The target was an archaeal ArsR family transcriptional regulator.

Target sequence: MKVFKCLHQSNIMDMCSVEDTELEVADVEEFLKIFRLLSNPIRLKIALLIKNKERCVCELERALKIDQTLVSHHLRSFKEIDAVNERRAGKWRYYKLKDENLKKVLSII

Starting binder: DDDDDDDIAAVAIFILRRIRERYGGAVDQDEIQEIIRYLENMSPEDLREIVQSEEFLRYLYYIIQRVLN

A model of the two together, with the target as the first chain:
Amino acid sequence: MKVFKCLHQSNIMDMCSVEDTELEVADVEEFLKIFRLLSNPIRLKIALLIKNKERCVCELERALKIDQTLVSHHLRSFKEIDAVNERRAGKWRYYKLKDENLKKVLSII
Amino acid sequence: DDDDDDDIAAVAIFILRRIRERYGGAVDQDEIQEIIRYLENMSPEDLREIVQSEEFLRYLYYIIQRVLN
């Protein structure tokens, strides 16, 4: 990446090289998944709503003013990267964040 | 397809600004500001490409880990 090699003047020049750490392809790929997850406004709102509180799909429908099908569609994206815990109580499905890197990113936002 | 990419560049820049603002003691604030200015001067197409590049994501991941750990 030319931009960061040119802009870094101290220790960050070394961190921009491909050999600086063993926080490598796996960590970057995980982080990219989180970035893509949060790049959609609906998914960002869902993440913030369930960051520290378990919520059912019905609560998300009401808070976001979208139907259950669209809420479930976006929750599927969270499940695909294993970012949420799902709990069932009767007919109700409850979701809470579990991915610690996702929580860290949300604390900065 | 545009749904996935609509805000990724905005999210990346927002995170850099928040880190500079809230964690300035842990980071080189001038460096982050230079990066933000560089990104803000890019075309939207180039910006979307670079914020998804391995090099940028490694940098951002490193900074996030430093300020939260």

All structures were computed rather than measured, so every effect on binding is a prediction.

## Mutant 1: I35V, E55D

With I35V and E55D introduced, the predicted verdict was essentially no change in binding. V35 still rested on target F4. D55 gave up the packing on target M1, which binder E31 picked up. The starting binder remained the working design.

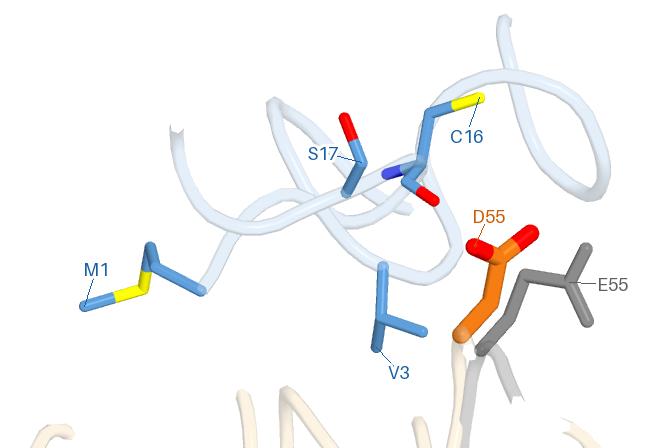
E55D near target M1, V3 and C16, with the old side chain gray, the new one orange and target residues blue. Only one of the repeated predictions is pictured each time, with dashes for its possible hydrogen bonds; the discussion ignores those that don't recur across predictions.

## Mutant 2: D4E, I64L

As a result of D4E and I64L, little predicted affinity was gained or lost. E4 dropped a backbone hydrogen bond to target S39 but kept the salt bridge to R43. L64, as greasy as isoleucine, still covered target F31 and I108. Neither was kept.

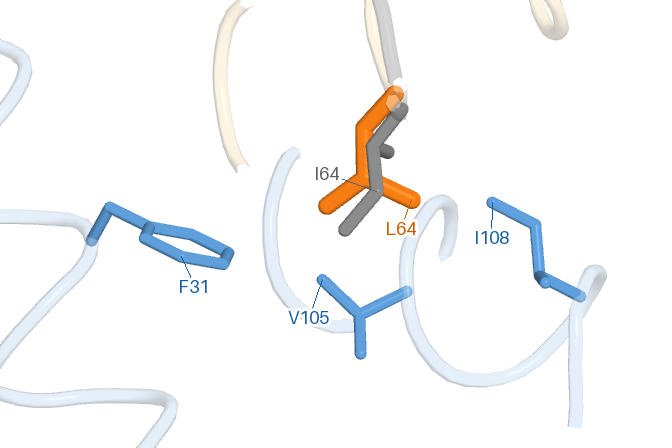
I64L beside target F31, V105 and I108.

## Mutant 3: I8M, Y61W

Predicted affinity after I8M and Y61W improved. M8 retained contact with target F35, R36 and S39. As the binder shifted, W61 stayed on target F31 and traded L23 and D27 for N101, while binder R58 reached L23. The flexible methionine or the broader ring may have fitted better. Both entered the working design.

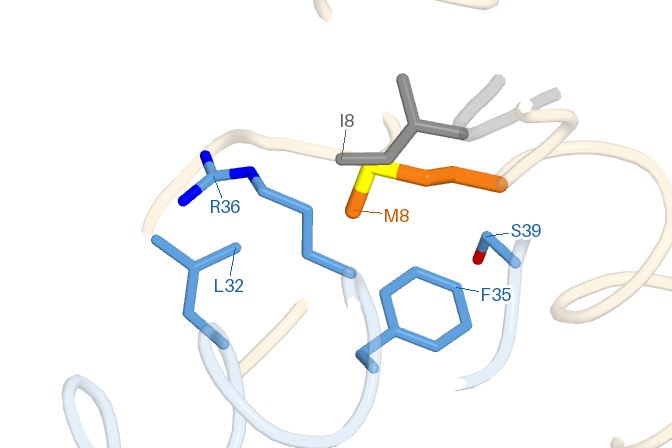
I8M beside target F35, R36 and S39.

## Mutant 4: D6L, A12W, Y38L

With D6L, A12W and Y38L in place, the binder was predicted to fall far behind the working design. No reliable binding mode emerged. Leucine could reproduce neither D6's salt bridge to target R43 nor Y38's hydrogen bond to the target H8 backbone, and tryptophan may have crowded target F35.

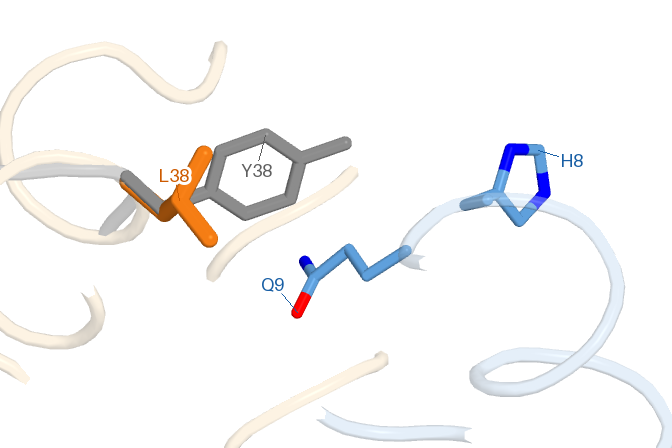
Y38L near target H8 and Q9, laid onto the earlier design's pose.

## Mutant 5: D3H, A12Y, W61F

The computed verdict on D3H, A12Y and W61F was greatly reduced binding. H3 made no lasting contact, and F61 kept target F31 but lost N101. Y12 still met target F35, but the binder moved and Q52 lost its hydrogen bond to target R36. As in mutant 4, position 12 may have lacked room for a ring.

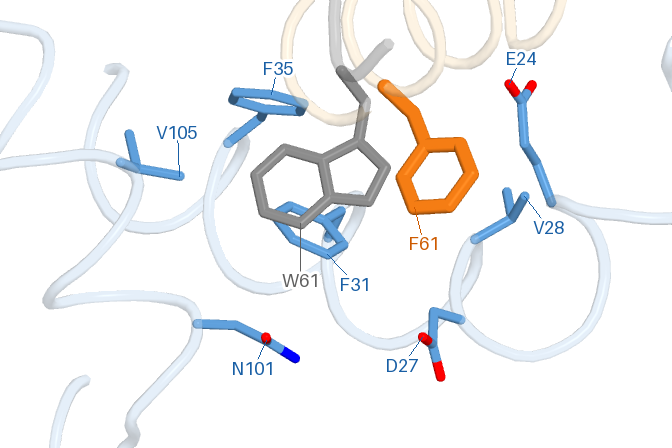
W61F near target D27, F31 and N101.

## Mutant 6: M8F, S53W, F56Q

M8F, S53W and F56Q were annotated as affinity-reducing in the prediction. F8 kept methionine's partners, W53 reached target F35, and Q56 stayed off the target. The added rings may have forced the accompanying shift, which separated binder Q52 from target R36 and binder R58 from target L23.

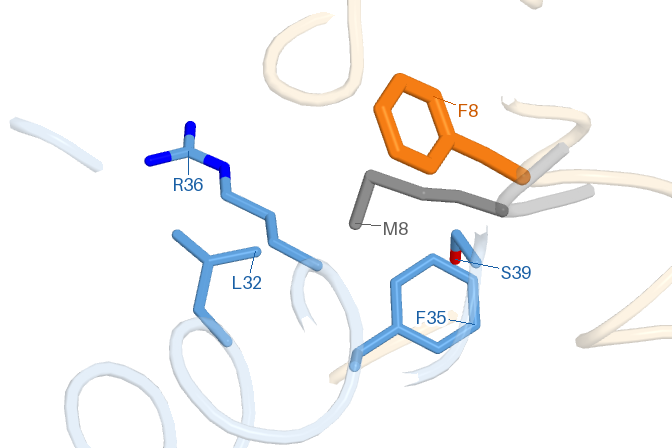
M8F beside target F35, R36 and S39.

## Mutant 7: I19W, L57F

When I19W and L57F were introduced, the predicted verdict was severe impairment. The complex could not be modeled with confidence. I19 had lain against target I108, and L57 against target F31, L32 and F35. Both replacements were hydrophobic but perhaps too bulky.

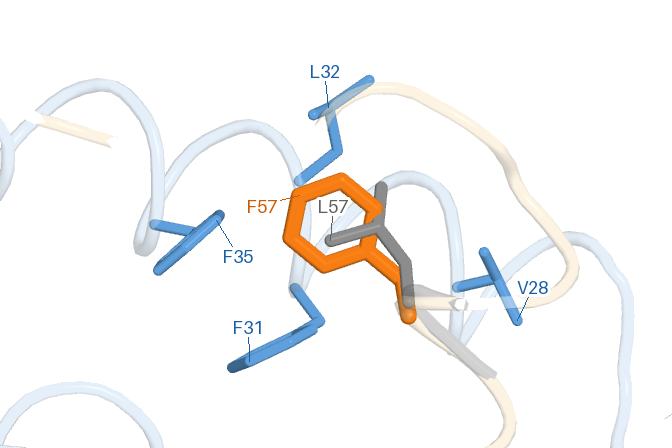
L57F near target F31, L32 and F35, laid onto the earlier design's pose.

## Mutant 8: I15Y, L68I

As a result of I15Y and L68I, predicted affinity was lost. I68 stayed on target K104 and I108. Where I15 had only grazed target V105, I108 and I109, Y15 packed against them and hydrogen-bonded to the V105 backbone. Binder I19 lost target I108, however, so the ring may have displaced useful packing.

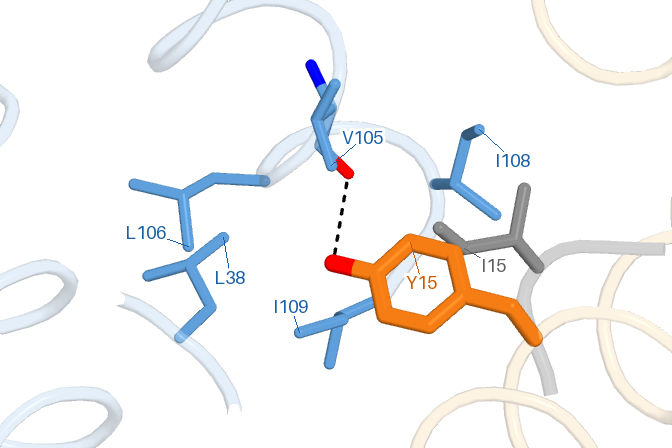
I15Y beside target V105, I108 and I109.

## Mutant 9: E55K, L60S

Predicted affinity after E55K and L60S dropped sharply, and the binder's placement became uncertain. E55 had been peripheral, whereas L60 had covered target F31 and F35. A small polar serine facing those rings seemed the likelier cause, though the charge reversal was not tested alone.

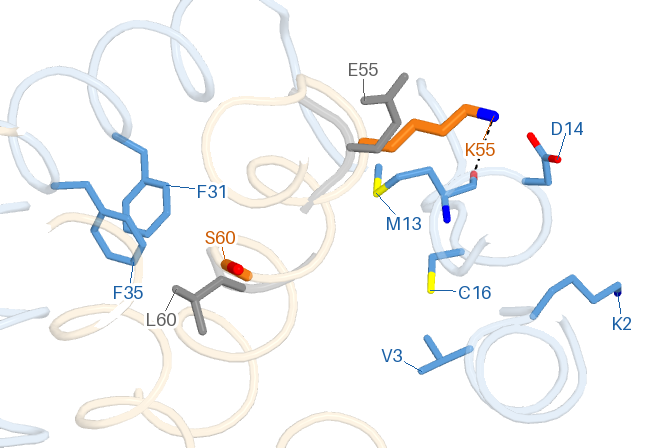
E55K and L60S with target V3, C16, F31 and F35.

## Mutant 10: D7N, L60P

With D7N and L60P in place, the binder badly underperformed the working design in the prediction. N7 still hydrogen-bonded to the target S39 backbone. P60 held target F31 but lost F35, and the pose changed. Proline lacks a backbone NH and may also have distorted the binder's fourth helix.

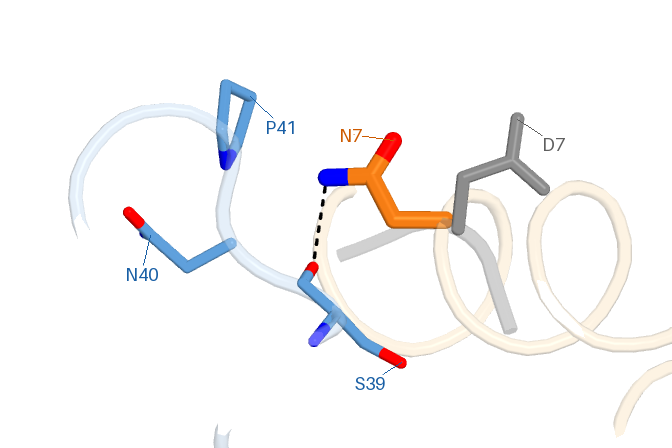
D7N near target S39 and N40.

## Mutant 11: I15D, I50D

The verdict on I15D and I50D was much weaker predicted binding, with no dependable pose. I15 had only brushed target V105, I108 and I109, and I50 target Q9 and I12. Charges in these largely nonpolar surroundings may have disturbed the interface or the binder's own fold.

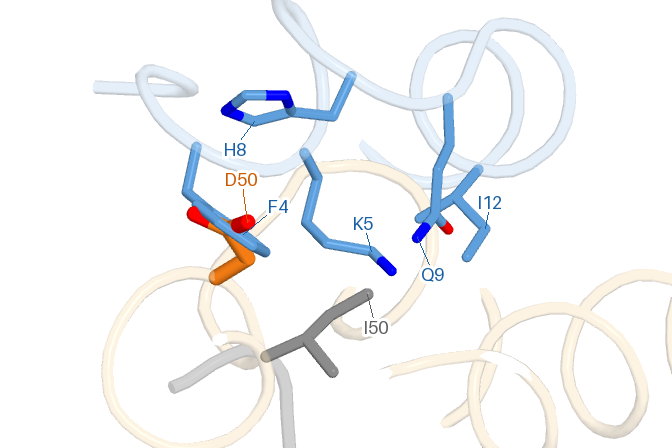
I50D near target Q9 and I12, laid onto the earlier design's pose.

## Mutant 12: R58N, Y59R

The computed annotation for R58N and Y59R was affinity-reducing. The shorter N58 kept target V28 but no longer reached L23. In a shifted pose, R59 lay on target L7, whereas tyrosine had lain on M15. A charged side chain probably suited these hydrophobic partners less than a ring.

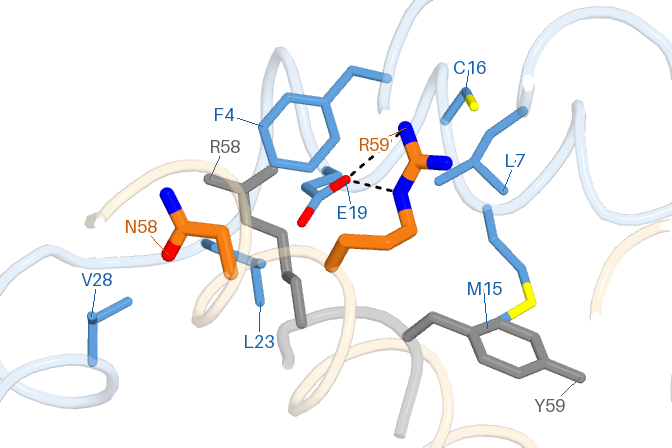
R58N and Y59R with target L7, M15, L23 and V28.

## Mutant 13: R18Q, I64N

Once R18Q and I64N were introduced, binding was predicted to be heavily impaired. No convincing pose was found. R18 had packed on target I108 and hydrogen-bonded to the I109 backbone. I64 had spanned target F31 and I108, a nonpolar site that accepted leucine but probably disfavored an amide.

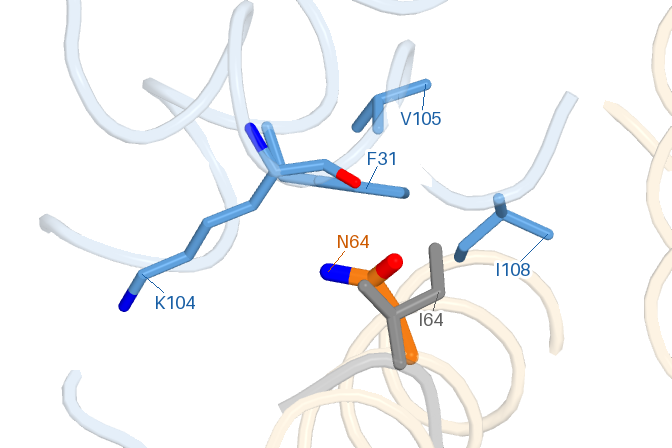
I64N near target F31 and I108.

## Mutant 14: D6H, L57M, L68R

As a result of D6H, L57M and L68R, expected affinity fell. M57 kept leucine's partners, but H6 lost the salt bridge to target R43. R68 gave up target I108 for a hydrogen bond to S107 and put a positive charge beside K104. Either loss could have contributed.

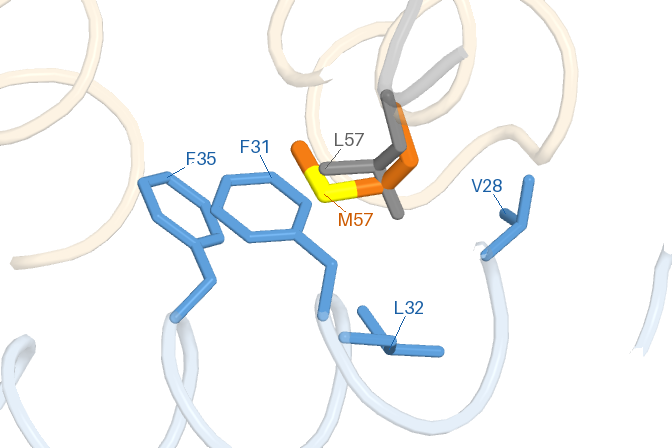
L57M beside target F31, L32 and F35.

## Mutant 15: R18L, L57F

Modeled affinity after R18L and L57F was reduced. L18 lost the hydrogen bond to the target I109 backbone. F57 still met target F31, L32 and F35, but the binder shifted and Q52 let go of target R36. The drop was milder than in mutant 7, suggesting that I19W had added to that one.

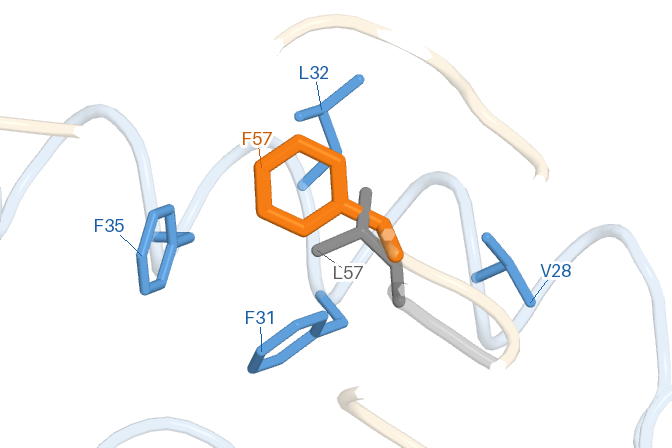
L57F beside target F31, L32 and F35.

## Mutant 16: D3E, R17K

With D3E and R17K in place, the binder was predicted to roughly match the working design. Both mutations preserved charge away from the main interface: D3 had merely skimmed target N40, and neither new residue held a contact. They were not kept.

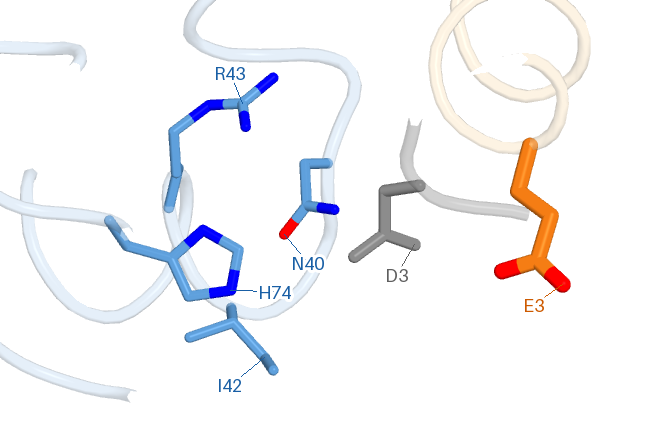
D3E near target N40 and R43.

## Mutant 17: D1N, V11Q, L57W

The predicted verdict on D1N, V11Q and L57W was reduced binding. N1 stayed clear of the target. Q11 kept target F35 and S39 but put a polar group beside the ring. W57 kept leucine's partners, yet, as with F57, the binder moved and Q52 lost target R36, possibly from crowding.

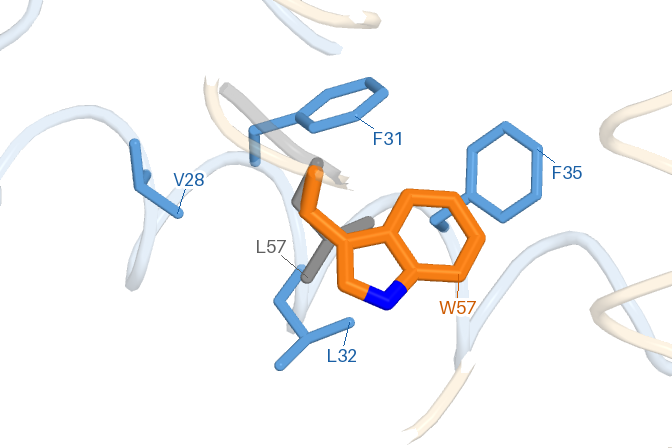
L57W beside target F31, L32 and F35.

## Mutant 18: V11F, Y59W, V67A

V11F, Y59W and V67A were annotated as affinity-enhancing in the prediction. F11 extended valine's contact with target F35 and S39 to L38 and I109, plausibly filling a hydrophobic gap. W59 lay on target V3 instead of M15, and A67 stayed marginal. The binder shifted, I15 settled onto target I108 and I109, and R22 took over R18's hydrogen bond to the I109 backbone. No mutation could be credited alone, and all three entered the working design.

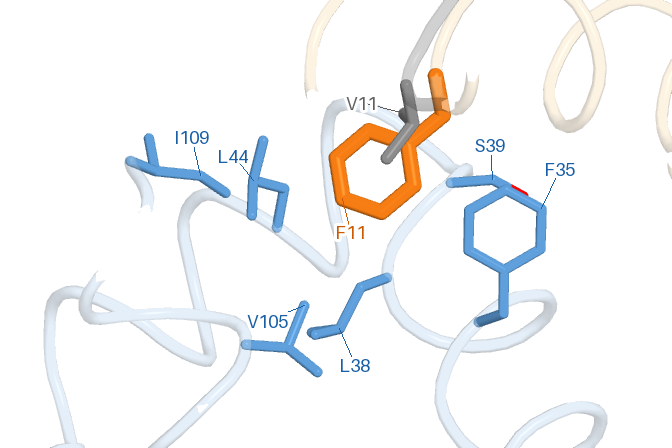
V11F among target F35, L38, S39 and I109.

## Mutant 19: E34T, E54P, F56K

With E34T, E54P and F56K introduced, the predicted verdict was strong impairment. T34 lost a faint contact with target H8. P54 reached target L32, and K56 met target M15 and the M13 backbone. However, binder L57 lost target F31 and F35, and Q52 lost target R36. The proline or lysine may have unsettled the start of the fourth helix.

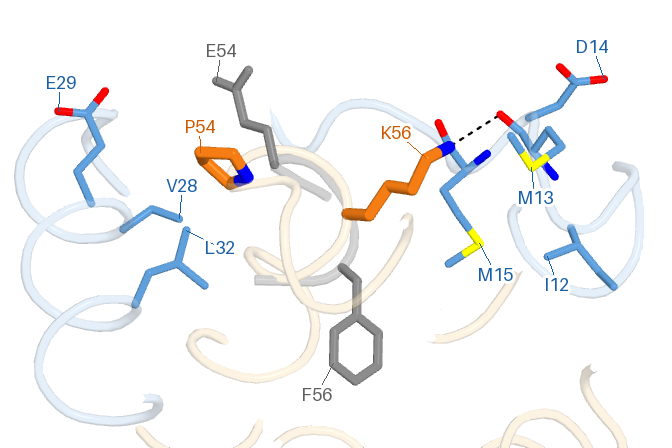
F56K and E54P near target M13, M15 and L32, with the old binder laid onto the new pose.

## Final design

Mutant 18 was the best overall, carrying I8M, V11F, Y59W, Y61W and V67A, and was predicted to bind far better than the start.

Final sequence: DDDDDDDMAAFAIFILRRIRERYGGAVDQDEIQEIIRYLENMSPEDLREIVQSEEFLRWLWYIIQRALN

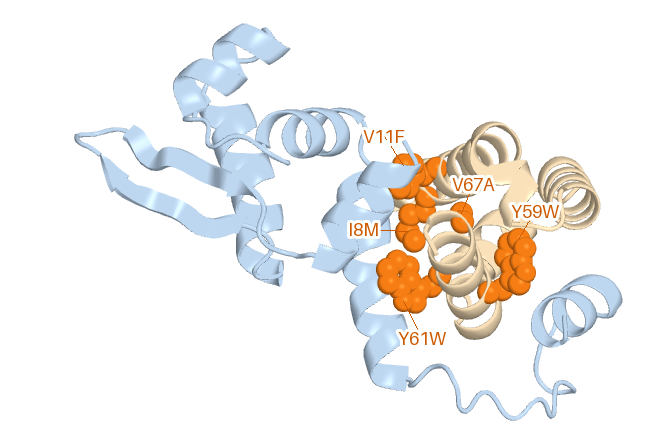
The final complex, with the target pale blue, the binder pale orange and side chains that differ from the start as orange spheres.

## What the target wanted

The predictions favored hydrophobic cover of target F31, L32, F35, L38, I108 and I109, mainly from the binder's first and fourth helices. They favored methionine at binder position 8, large aromatics at 11, 59 and 61, alanine at 12, and aliphatic side chains at 15, 19, 57, 60, 64 and 68. At the edges, binder R58 packed on target L23 and V28, while D5 and Q52 made polar contacts with target R36 and R22 with the I109 backbone.

The predictions disfavored mutants with rings at 12 or 57, polar residues at 15, 60 or 64, or proline in the fourth helix, although each of these came with other mutations. New contacts did not appear to pay when established packing was lost.